# Fitting a helical minibinder to a bacterial pleckstrin homology domain protein

The surface covered by this minibinder combines strands, loops and part of a helix, with methionines and aromatic rings lying among charged side chains. It belongs to a bacterial pleckstrin homology domain-containing protein from Companilactobacillus halodurans.

Target sequence: MISSIKTTSCFKFSLRKNVMTMFSYIQIIGQSTDAYKGYVDYSISKDKLSITLVRGMRKIKRIIIPISKITDINVGIFYGEDKISFIYDSKQFVFLNTGYGETQYFKDHFLRAVNAYQHTVSF

Starting binder, 91 residues: MRRVYRLLRRARRLLEQVIEESGGRYDEEVEDFIERLEGMEEMVERRNEFAKRPGDPMARAQARLYEHAMREGALEMIRLLEEILRRIRAQ

Co-folded model of the target and the binder:
């Protein structure tokens, strides 16, 4: 029986279901101690947006945002590029395109997650 | 990425010189630079994962964004380390 090799495949399937971490540029607008403008790693799951602030190539802070607590989502164009913003915890989060098309991926996946959450909760 | 690796090697050499010549005066900055280099290693790994998918426009864009950010970070490290060395040597 040669199917014993499945063990490695099963373990690999479990790991492959994880949410992909992406890189982007953002601005957080709030009180001076909460302000930020720079790079982040982010990931979007079914129920949360995880953001890790990256300054000087160091991870300095992780913010976990439940999709249920996001308000005031705005999608628009800024200098001809996608711009998407929302409010969480009294701070405005603004995802900006820096010329690499990075905001398109965030917009598509973020809006999909928000829409899926709203559809579920509405019932 | 050839330029990113070249810049990182230069930054490491400069950091070694600061460590050798500072007499402990810049220990906090040295610790910060070591942490920056460790974060850079992680970003290289993430960039390389995206670069494995050259036919995917999103992966190409991500690899290019990581490369840009790493280049900026390495140049900033070099600038700061050169300033520290200049201060050490000017006493």
């Amino acid at each position: 029986m040669i199917s014993s090799i499945k063990t490695t495949s099963c373990f690999k399937f479990s790991l492959r279901k994880n949410v992909m971490t992406m890189f982007s540029y953002i601005q957080i607008i709030g009180q001076s101690t909460d302000a930020y403008k720079g790079y982040v790693d982010y990931s979007i799951s079914k129920d949360k947006l995880s953001i890790t602030l990256v300054r000087g190539m160091r991870k300095i802070k992780r913010i976990i945002i439940p999709i249920s607590k996001i308000t005031d989502i705005n999608v628009g164009i800024f200098y001809g590029e996608d711009k998407i913003s929302f409010i969480y915890d009294s701070k405005q989060f603004v995802f900006l395109n820096t010329g690499y098309g990075e905001t398109q991926y965030f917009k598509d996946h973020f809006l999909r997650a928000v829409n899926a959450y709203q559809h579920t909760v509405s019932f | 990425m050839r330029r990113v690796y070249r810049l990182l090697r230069r930054a490491r050499r400069l950091l070694e010189q600061v460590i050798e010549e500072s007499g402990g005066r810049y220990d906090e900055e040295v610790e910060d630079f070591i942490e920056r280099l460790e974060g850079m290693e992680e970003m290289v790994e993430r960039r390389n994962e995206f670069a494995k998918r050259p036919g995917d426009p999103m992966a190409r864009a991500q690899a290019r964004l990581y490369e840009h950010a790493m280049r900026e970070g390495a140049l900033e490290m070099i600038r700061l380390l050169e300033e520290i060395l200049r201060r050490i040597r000017a006493q």

All structures and binding effects described here came from computed models of the complex, not from measurements. Each variant was made from the best design so far and compared with it.

## Around target Met57 and Tyr100

Gly73→Arg added a long side chain to the binder's third helix, where glycine had only grazed target Met57. Predicted binding was weaker. The arginine lay against Met57, and binder Leu65 reached target Tyr39, but binder Met40, Met43 and Glu72 lost their respective contacts with target Met57, Val54 and Tyr39. The added bulk probably disturbed its neighbours.

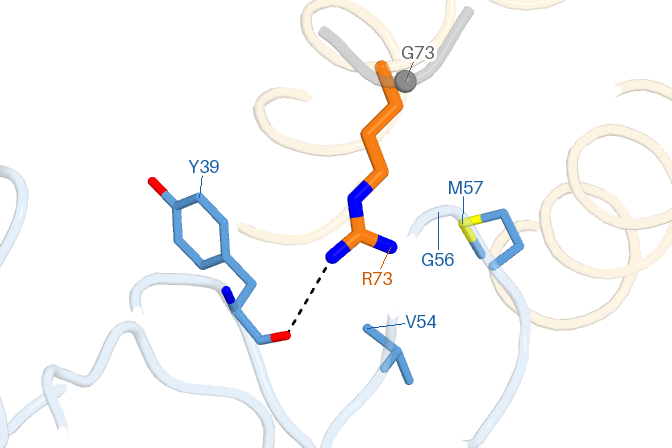
Gly73→Arg is shown near target Tyr39, Val54 and Met57, with the old residue gray, the new one orange and target residues blue. The close-ups each come from a single predicted structure, whose polar contacts are dashed; the discussion ignores those that don't recur across predictions.

Ala61→Ser, on the same helix, replaced an alanine that made little contact with target Tyr100. The variant outperformed the starting design in silico, and Ser61 was carried forward. The serine hydrogen-bonded to the Tyr100 backbone and rested against target Tyr105. Its hydroxyl likely helped by reaching a polar backbone group while adding little volume.

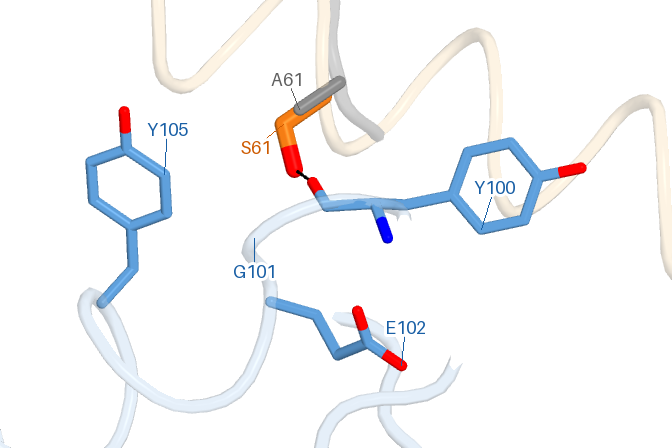
Ala61→Ser is shown with target Tyr100, Gly101, Glu102 and Tyr105.

## The second helix and target Arg58

Arg25→Gln removed a positive charge from a second-helix position with no consistent target contact. Predicted affinity was essentially unchanged, and Arg25 stayed. Glutamine found no regular partner either, so the position probably lay too far from the target to matter.

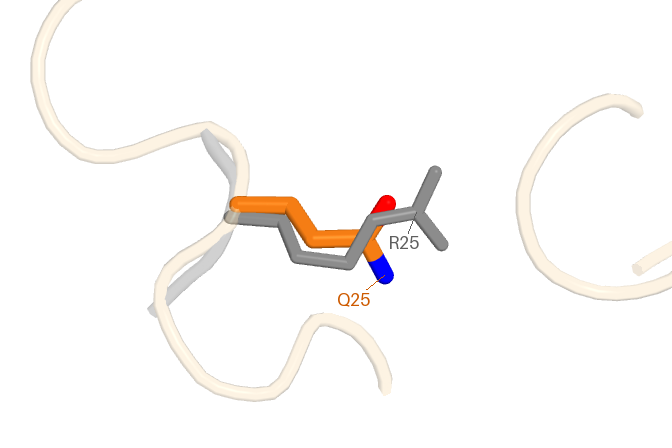
Arg25→Gln is shown with the old binder laid onto the new pose and no target residue near enough to draw.

Glu35→Leu replaced a glutamate that both lay against target Arg58 and formed a salt bridge with it. The modelled interaction got stronger, and Leu35 was kept alongside Ser61. Leucine gave up the salt bridge but preserved the packing. Arginine has a hydrocarbon stretch below its charged tip, which may have suited a nonpolar neighbour while binder Asp32 still paired with the charge.

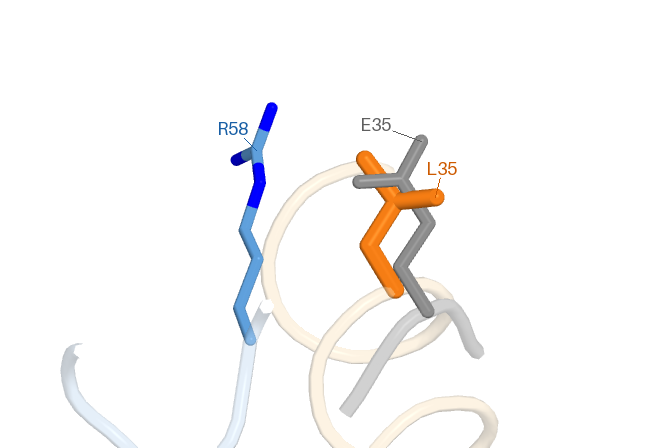
Glu35→Leu is shown beside target Arg58.

Asp32→Asn exchanged that aspartate, with its salt bridge to target Arg58, for a neutral residue of similar shape. Predicted affinity was lower. Asparagine made a hydrogen bond to Arg58 instead, suggesting that the negative charge itself was valuable here.

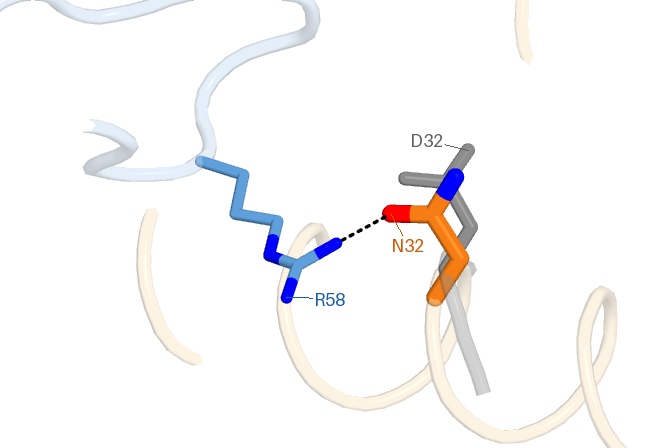
Asp32→Asn is shown beside target Arg58.

## The third helix and the target's aromatic rings

Ser61→Ala restored the starting residue where serine had been hydrogen-bonded to the backbone of target Tyr100. This variant underperformed in silico, so Ser61 remained. Alanine again scarcely reached Tyr100, supporting the inference that the hydroxyl accounted for the difference.

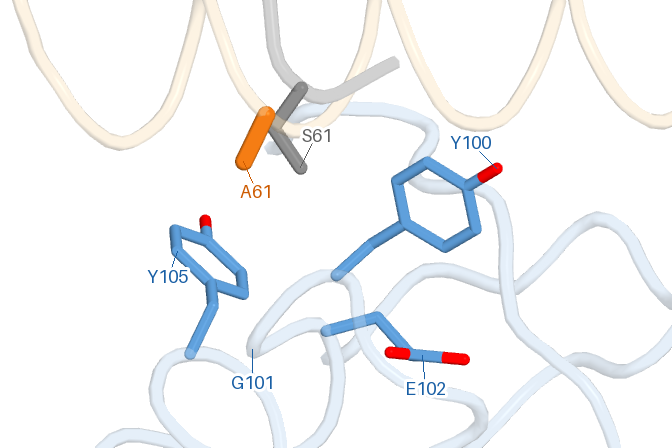
Ser61→Ala is shown with target Tyr100, Gly101, Glu102 and Tyr105.

Met58→Phe put a ring in place of a methionine nestled among target Met20, Met22 and Tyr105. Binding was predicted to be weaker. Phenylalanine still touched Met22 and Tyr105 but missed Met20. A flexible chain may have followed this uneven surface better than a rigid, flat ring.

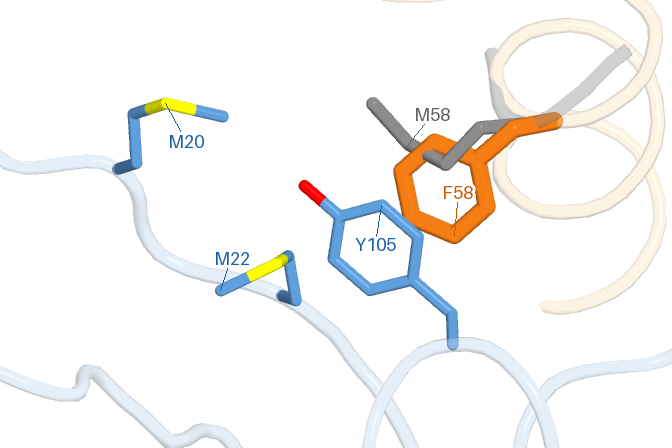
Met58→Phe is shown among target Met20, Met22 and Tyr105.

Ala69→Val enlarged a residue that sat against target Phe23, Tyr39 and Met57. The modelled interaction weakened. Valine kept those partners and binder Leu65 gained contact with target Tyr39, but binder Glu72 lost its hydrogen bond to that tyrosine. Alanine probably filled the available space already.

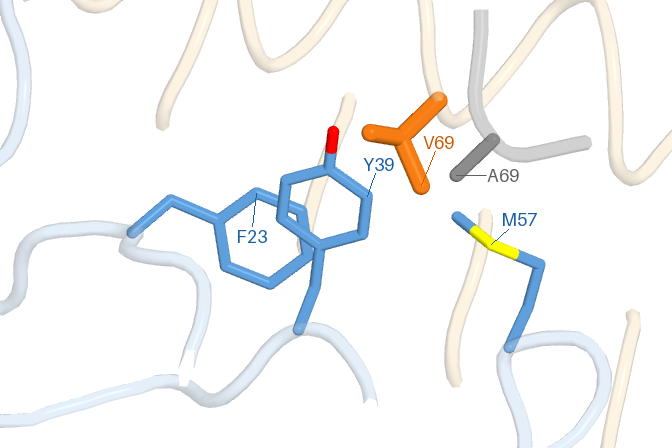
Ala69→Val is shown against target Phe23, Tyr39 and Met57.

## The patches around target Gly56 and Met22

Arg36→Ser shortened a second-helix side chain that rested on target Gly56. The result was lower predicted affinity. Serine hydrogen-bonded to the Gly56 backbone, but this apparently did not replace the packing of the longer chain. Serine is also less favourable to a helix than arginine, which may have contributed.

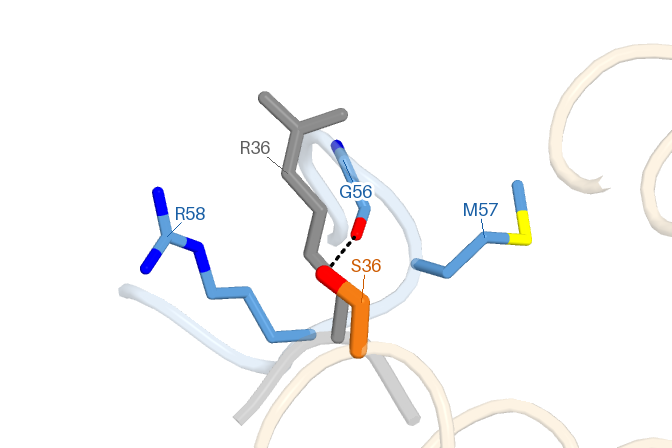
Arg36→Ser is shown near target Gly56, Met57 and Arg58.

Met58→Glu introduced a negative charge where methionine touched target Met20, Met22 and Tyr105. Predicted binding was far weaker. The binder could not be placed reliably on the target, so its new contacts were unknown. A charged group would be costly to bury in this largely nonpolar patch, and together with the phenylalanine result this suggested a need for both hydrophobicity and flexibility.

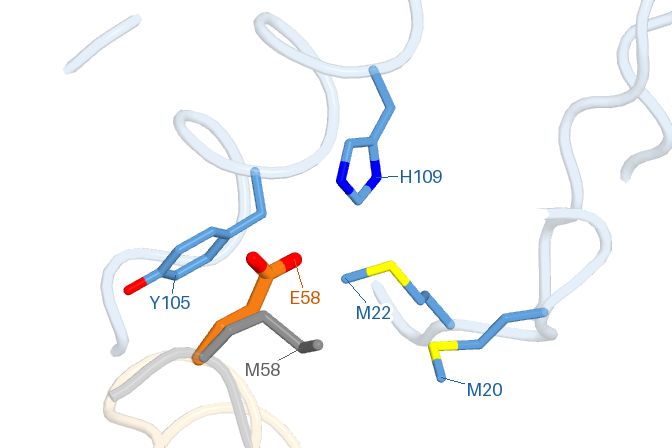
Met58→Glu is shown near target Met20, Met22, Tyr105 and His109, with the variant laid onto the earlier design's pose.

Leu35→Ile swapped the leucine lying against target Arg58 for its isomer. The variant underperformed the best design so far in silico, and Leu35 stayed. Isoleucine also touched Arg58, so the contacts did not explain the difference. Its branch next to the backbone may have suited the helix less well.

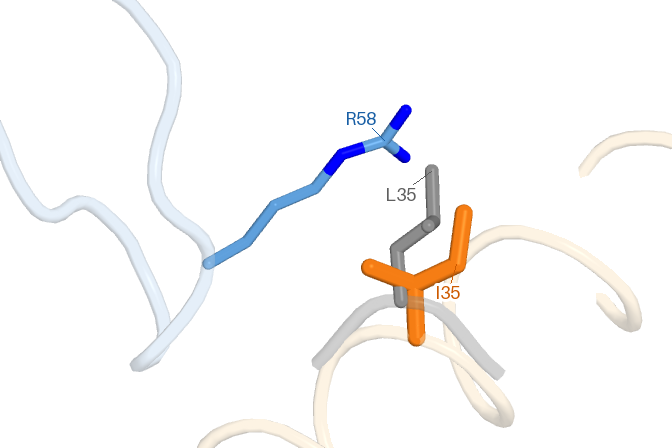
Leu35→Ile is shown beside target Arg58.

## Across target Phe23, Tyr39 and Tyr100

Leu65→Ser placed a small polar residue on the third helix, where leucine spanned target Phe23, Tyr100 and Glu102. The modelled interaction became much weaker. Serine still touched Tyr100 and hydrogen-bonded to Glu102, while binder Ser61 gained contact with target Tyr105. However, serine did not reach target Phe23, and the lost nonpolar packing likely outweighed these gains.

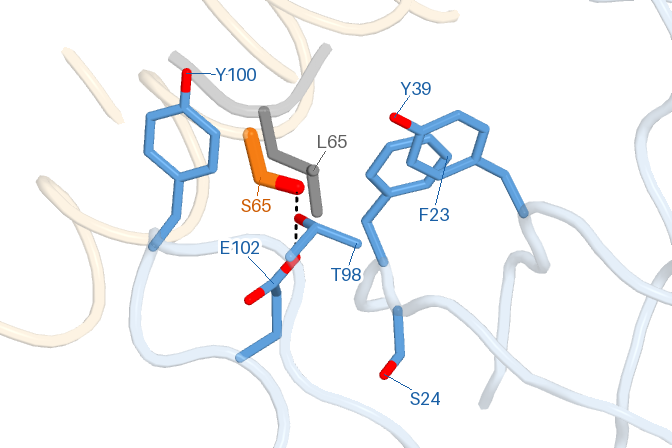
Leu65→Ser is shown with nearby target residues including Phe23, Tyr39, Tyr100 and Glu102.

Leu65→Gln tried a longer polar chain in place of the same leucine between target Phe23, Tyr100 and Glu102. Predicted affinity fell sharply. The binder shifted, and glutamine made no lasting target contact. Binder Met43 and Met58 parted from target Met57 and Tyr105, respectively, and binder His68 lost its hydrogen bond to target Tyr100. Length alone apparently could not stand in for leucine's nonpolar surface.

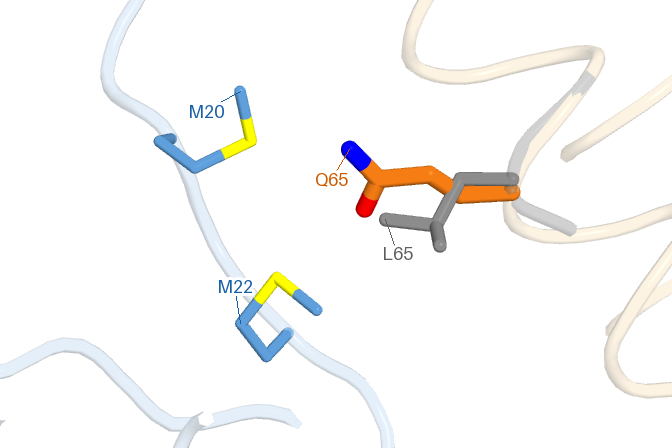
Leu65→Gln is shown near target Met20 and Met22, with the old binder laid onto the new pose.

Ala69→Leu extended the alanine facing target Phe23, Tyr39 and Met57. Predicted binding weakened. Leucine retained those neighbours, but the binder moved. Its Asp32 formed a salt bridge with target Arg55, its Arg36 approached that same positive charge, and its Leu65 traded target Glu102 for Tyr39. Binder Met43 also lost target Val54, and binder Gln62 stopped packing against target Phe23. As with valine, the likely problem was limited room.

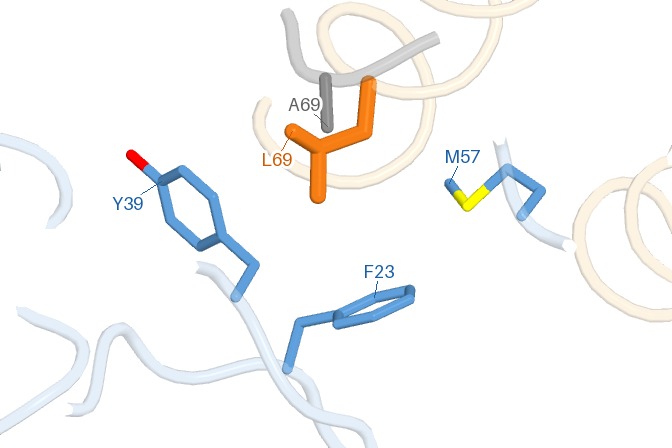
Ala69→Leu is shown against target Phe23, Tyr39 and Met57, with the old binder laid onto the new pose.

Gln62→Phe replaced a glutamine that touched target Met22 and Phe23 and hydrogen-bonded to the Phe23 backbone. In silico, the variant underperformed. The ring kept both neighbours and reached target Glu102 and Tyr105, but could not make the hydrogen bond. Binder Met58 also lost target Met22, and binder His68 lost its hydrogen bond to target Tyr100. Broader packing apparently did not repay these losses.

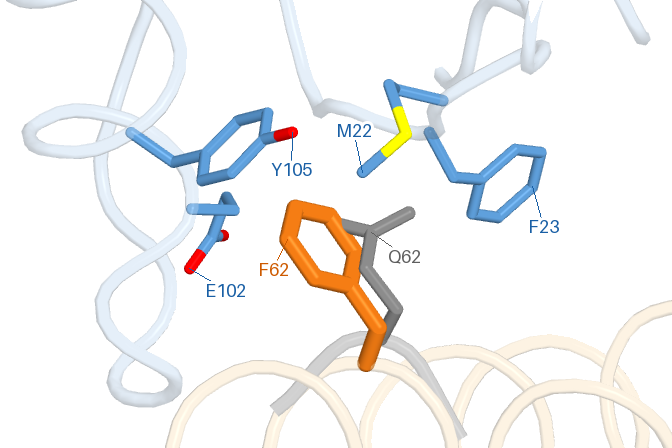
Gln62→Phe is shown with target Met22, Phe23, Glu102 and Tyr105.

Leu65→Phe substituted an aromatic ring for the leucine contacting target Phe23, Tyr100 and Glu102. Predicted affinity was lower, though the drop was smaller than with serine or glutamine. Phenylalanine kept leucine's partners and added target Ser24 and Tyr39, so lost contacts were not the explanation. Nonpolar character seemed to matter most here, with leucine perhaps the closer fit in shape.

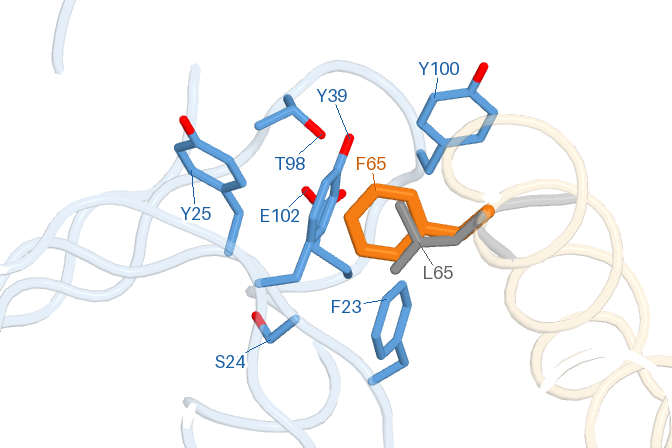
Leu65→Phe is shown near target Phe23, Ser24, Tyr39, Tyr100 and Glu102, with the old binder laid onto the new pose.

His68→Met changed a histidine that leaned on target Tyr100 and hydrogen-bonded to it. The modelled interaction got weaker. Methionine touched target Tyr39 and Tyr100 without a hydrogen bond. Histidine's flat ring, its polar nitrogens or both may have made it the better partner for the tyrosine.

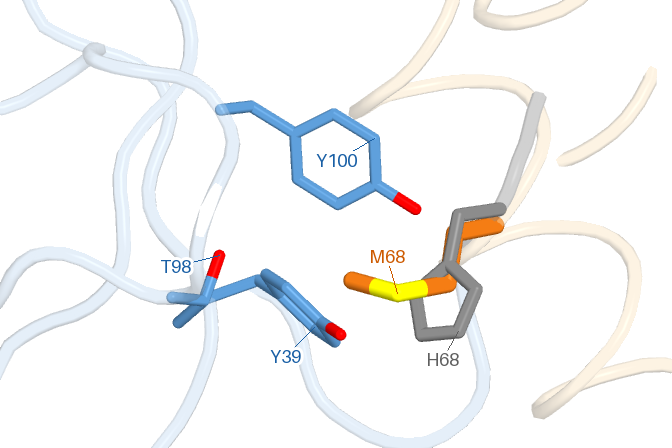
His68→Met is shown with target Tyr39, Thr98 and Tyr100.

## The second helix at target Met57

Met40→Ala trimmed a side chain that lay against target Met57. Predicted binding was stronger, and Ala40 was kept. Alanine still touched Met57, which now also met binder Leu8 from the first helix and Met70 from the third, although binder Met43 lost contact with target Val54. Removing bulk probably let the target methionine settle between the binder's helices.

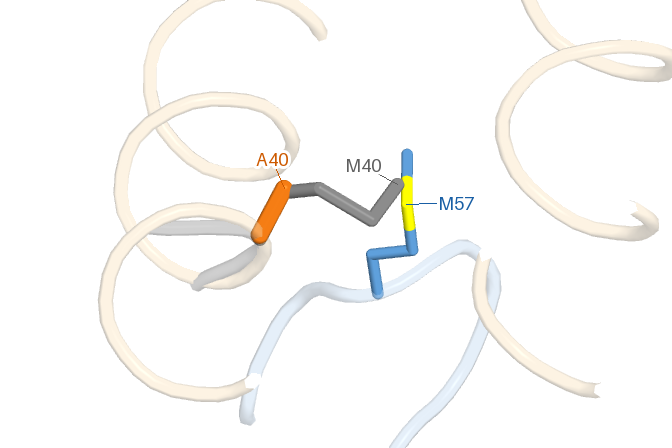
Met40→Ala is shown beside target Met57, with the old binder laid onto the new pose.

## The whole interface

The best design overall carried Glu35→Leu + Met40→Ala + Ala61→Ser. Its predicted binding was far stronger than that of the starting design, and its interface was modelled with confidence.

Final binder sequence: MRRVYRLLRRARRLLEQVIEESGGRYDEEVEDFILRLEGAEEMVERRNEFAKRPGDPMARSQARLYEHAMREGALEMIRLLEEILRRIRAQ

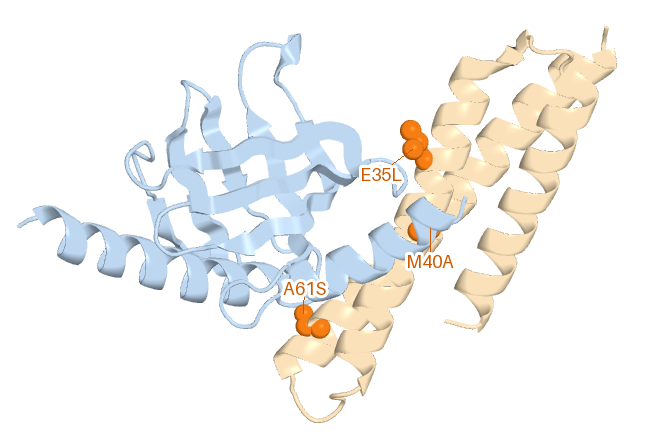
The whole final complex is shown with the target pale blue, the binder pale orange and the side chains that differ from the start as orange spheres.

The predictions favoured a third helix fitted closely to the target's aromatic rings and methionines. Binder Leu65, over target Phe23 and Tyr100, and binder Met58, against target Met22 and Tyr105, were the most sensitive positions tested. Both did best with nonpolar, non-aromatic side chains. Nearby, the models preferred binder Ser61 and Gln62, which hydrogen-bonded to the target backbone, and binder His68, which still lay against target Tyr100 in the final complex, though without its hydrogen bond.

On the second helix, the predictions favoured meeting target Arg58 with a negative charge at binder position 32 and leucine at 35. They also preferred the long arginine at 36 over target Gly56, and a small residue at 40 to leave room for target Met57. Salt bridges from binder Glu42 to target Lys59 and from binder Arg46 to target Asp41 were present in the starting and final models but were not tested.

The changes to avoid, by these predictions, were polar or charged residues in place of binder Met58 and Leu65, phenylalanine at 58, 62 or 65, and extra bulk at Ala69 or Gly73. Touching more of the target did not by itself raise predicted affinity, which seemed to depend on matching each side chain to the space and chemistry opposite it.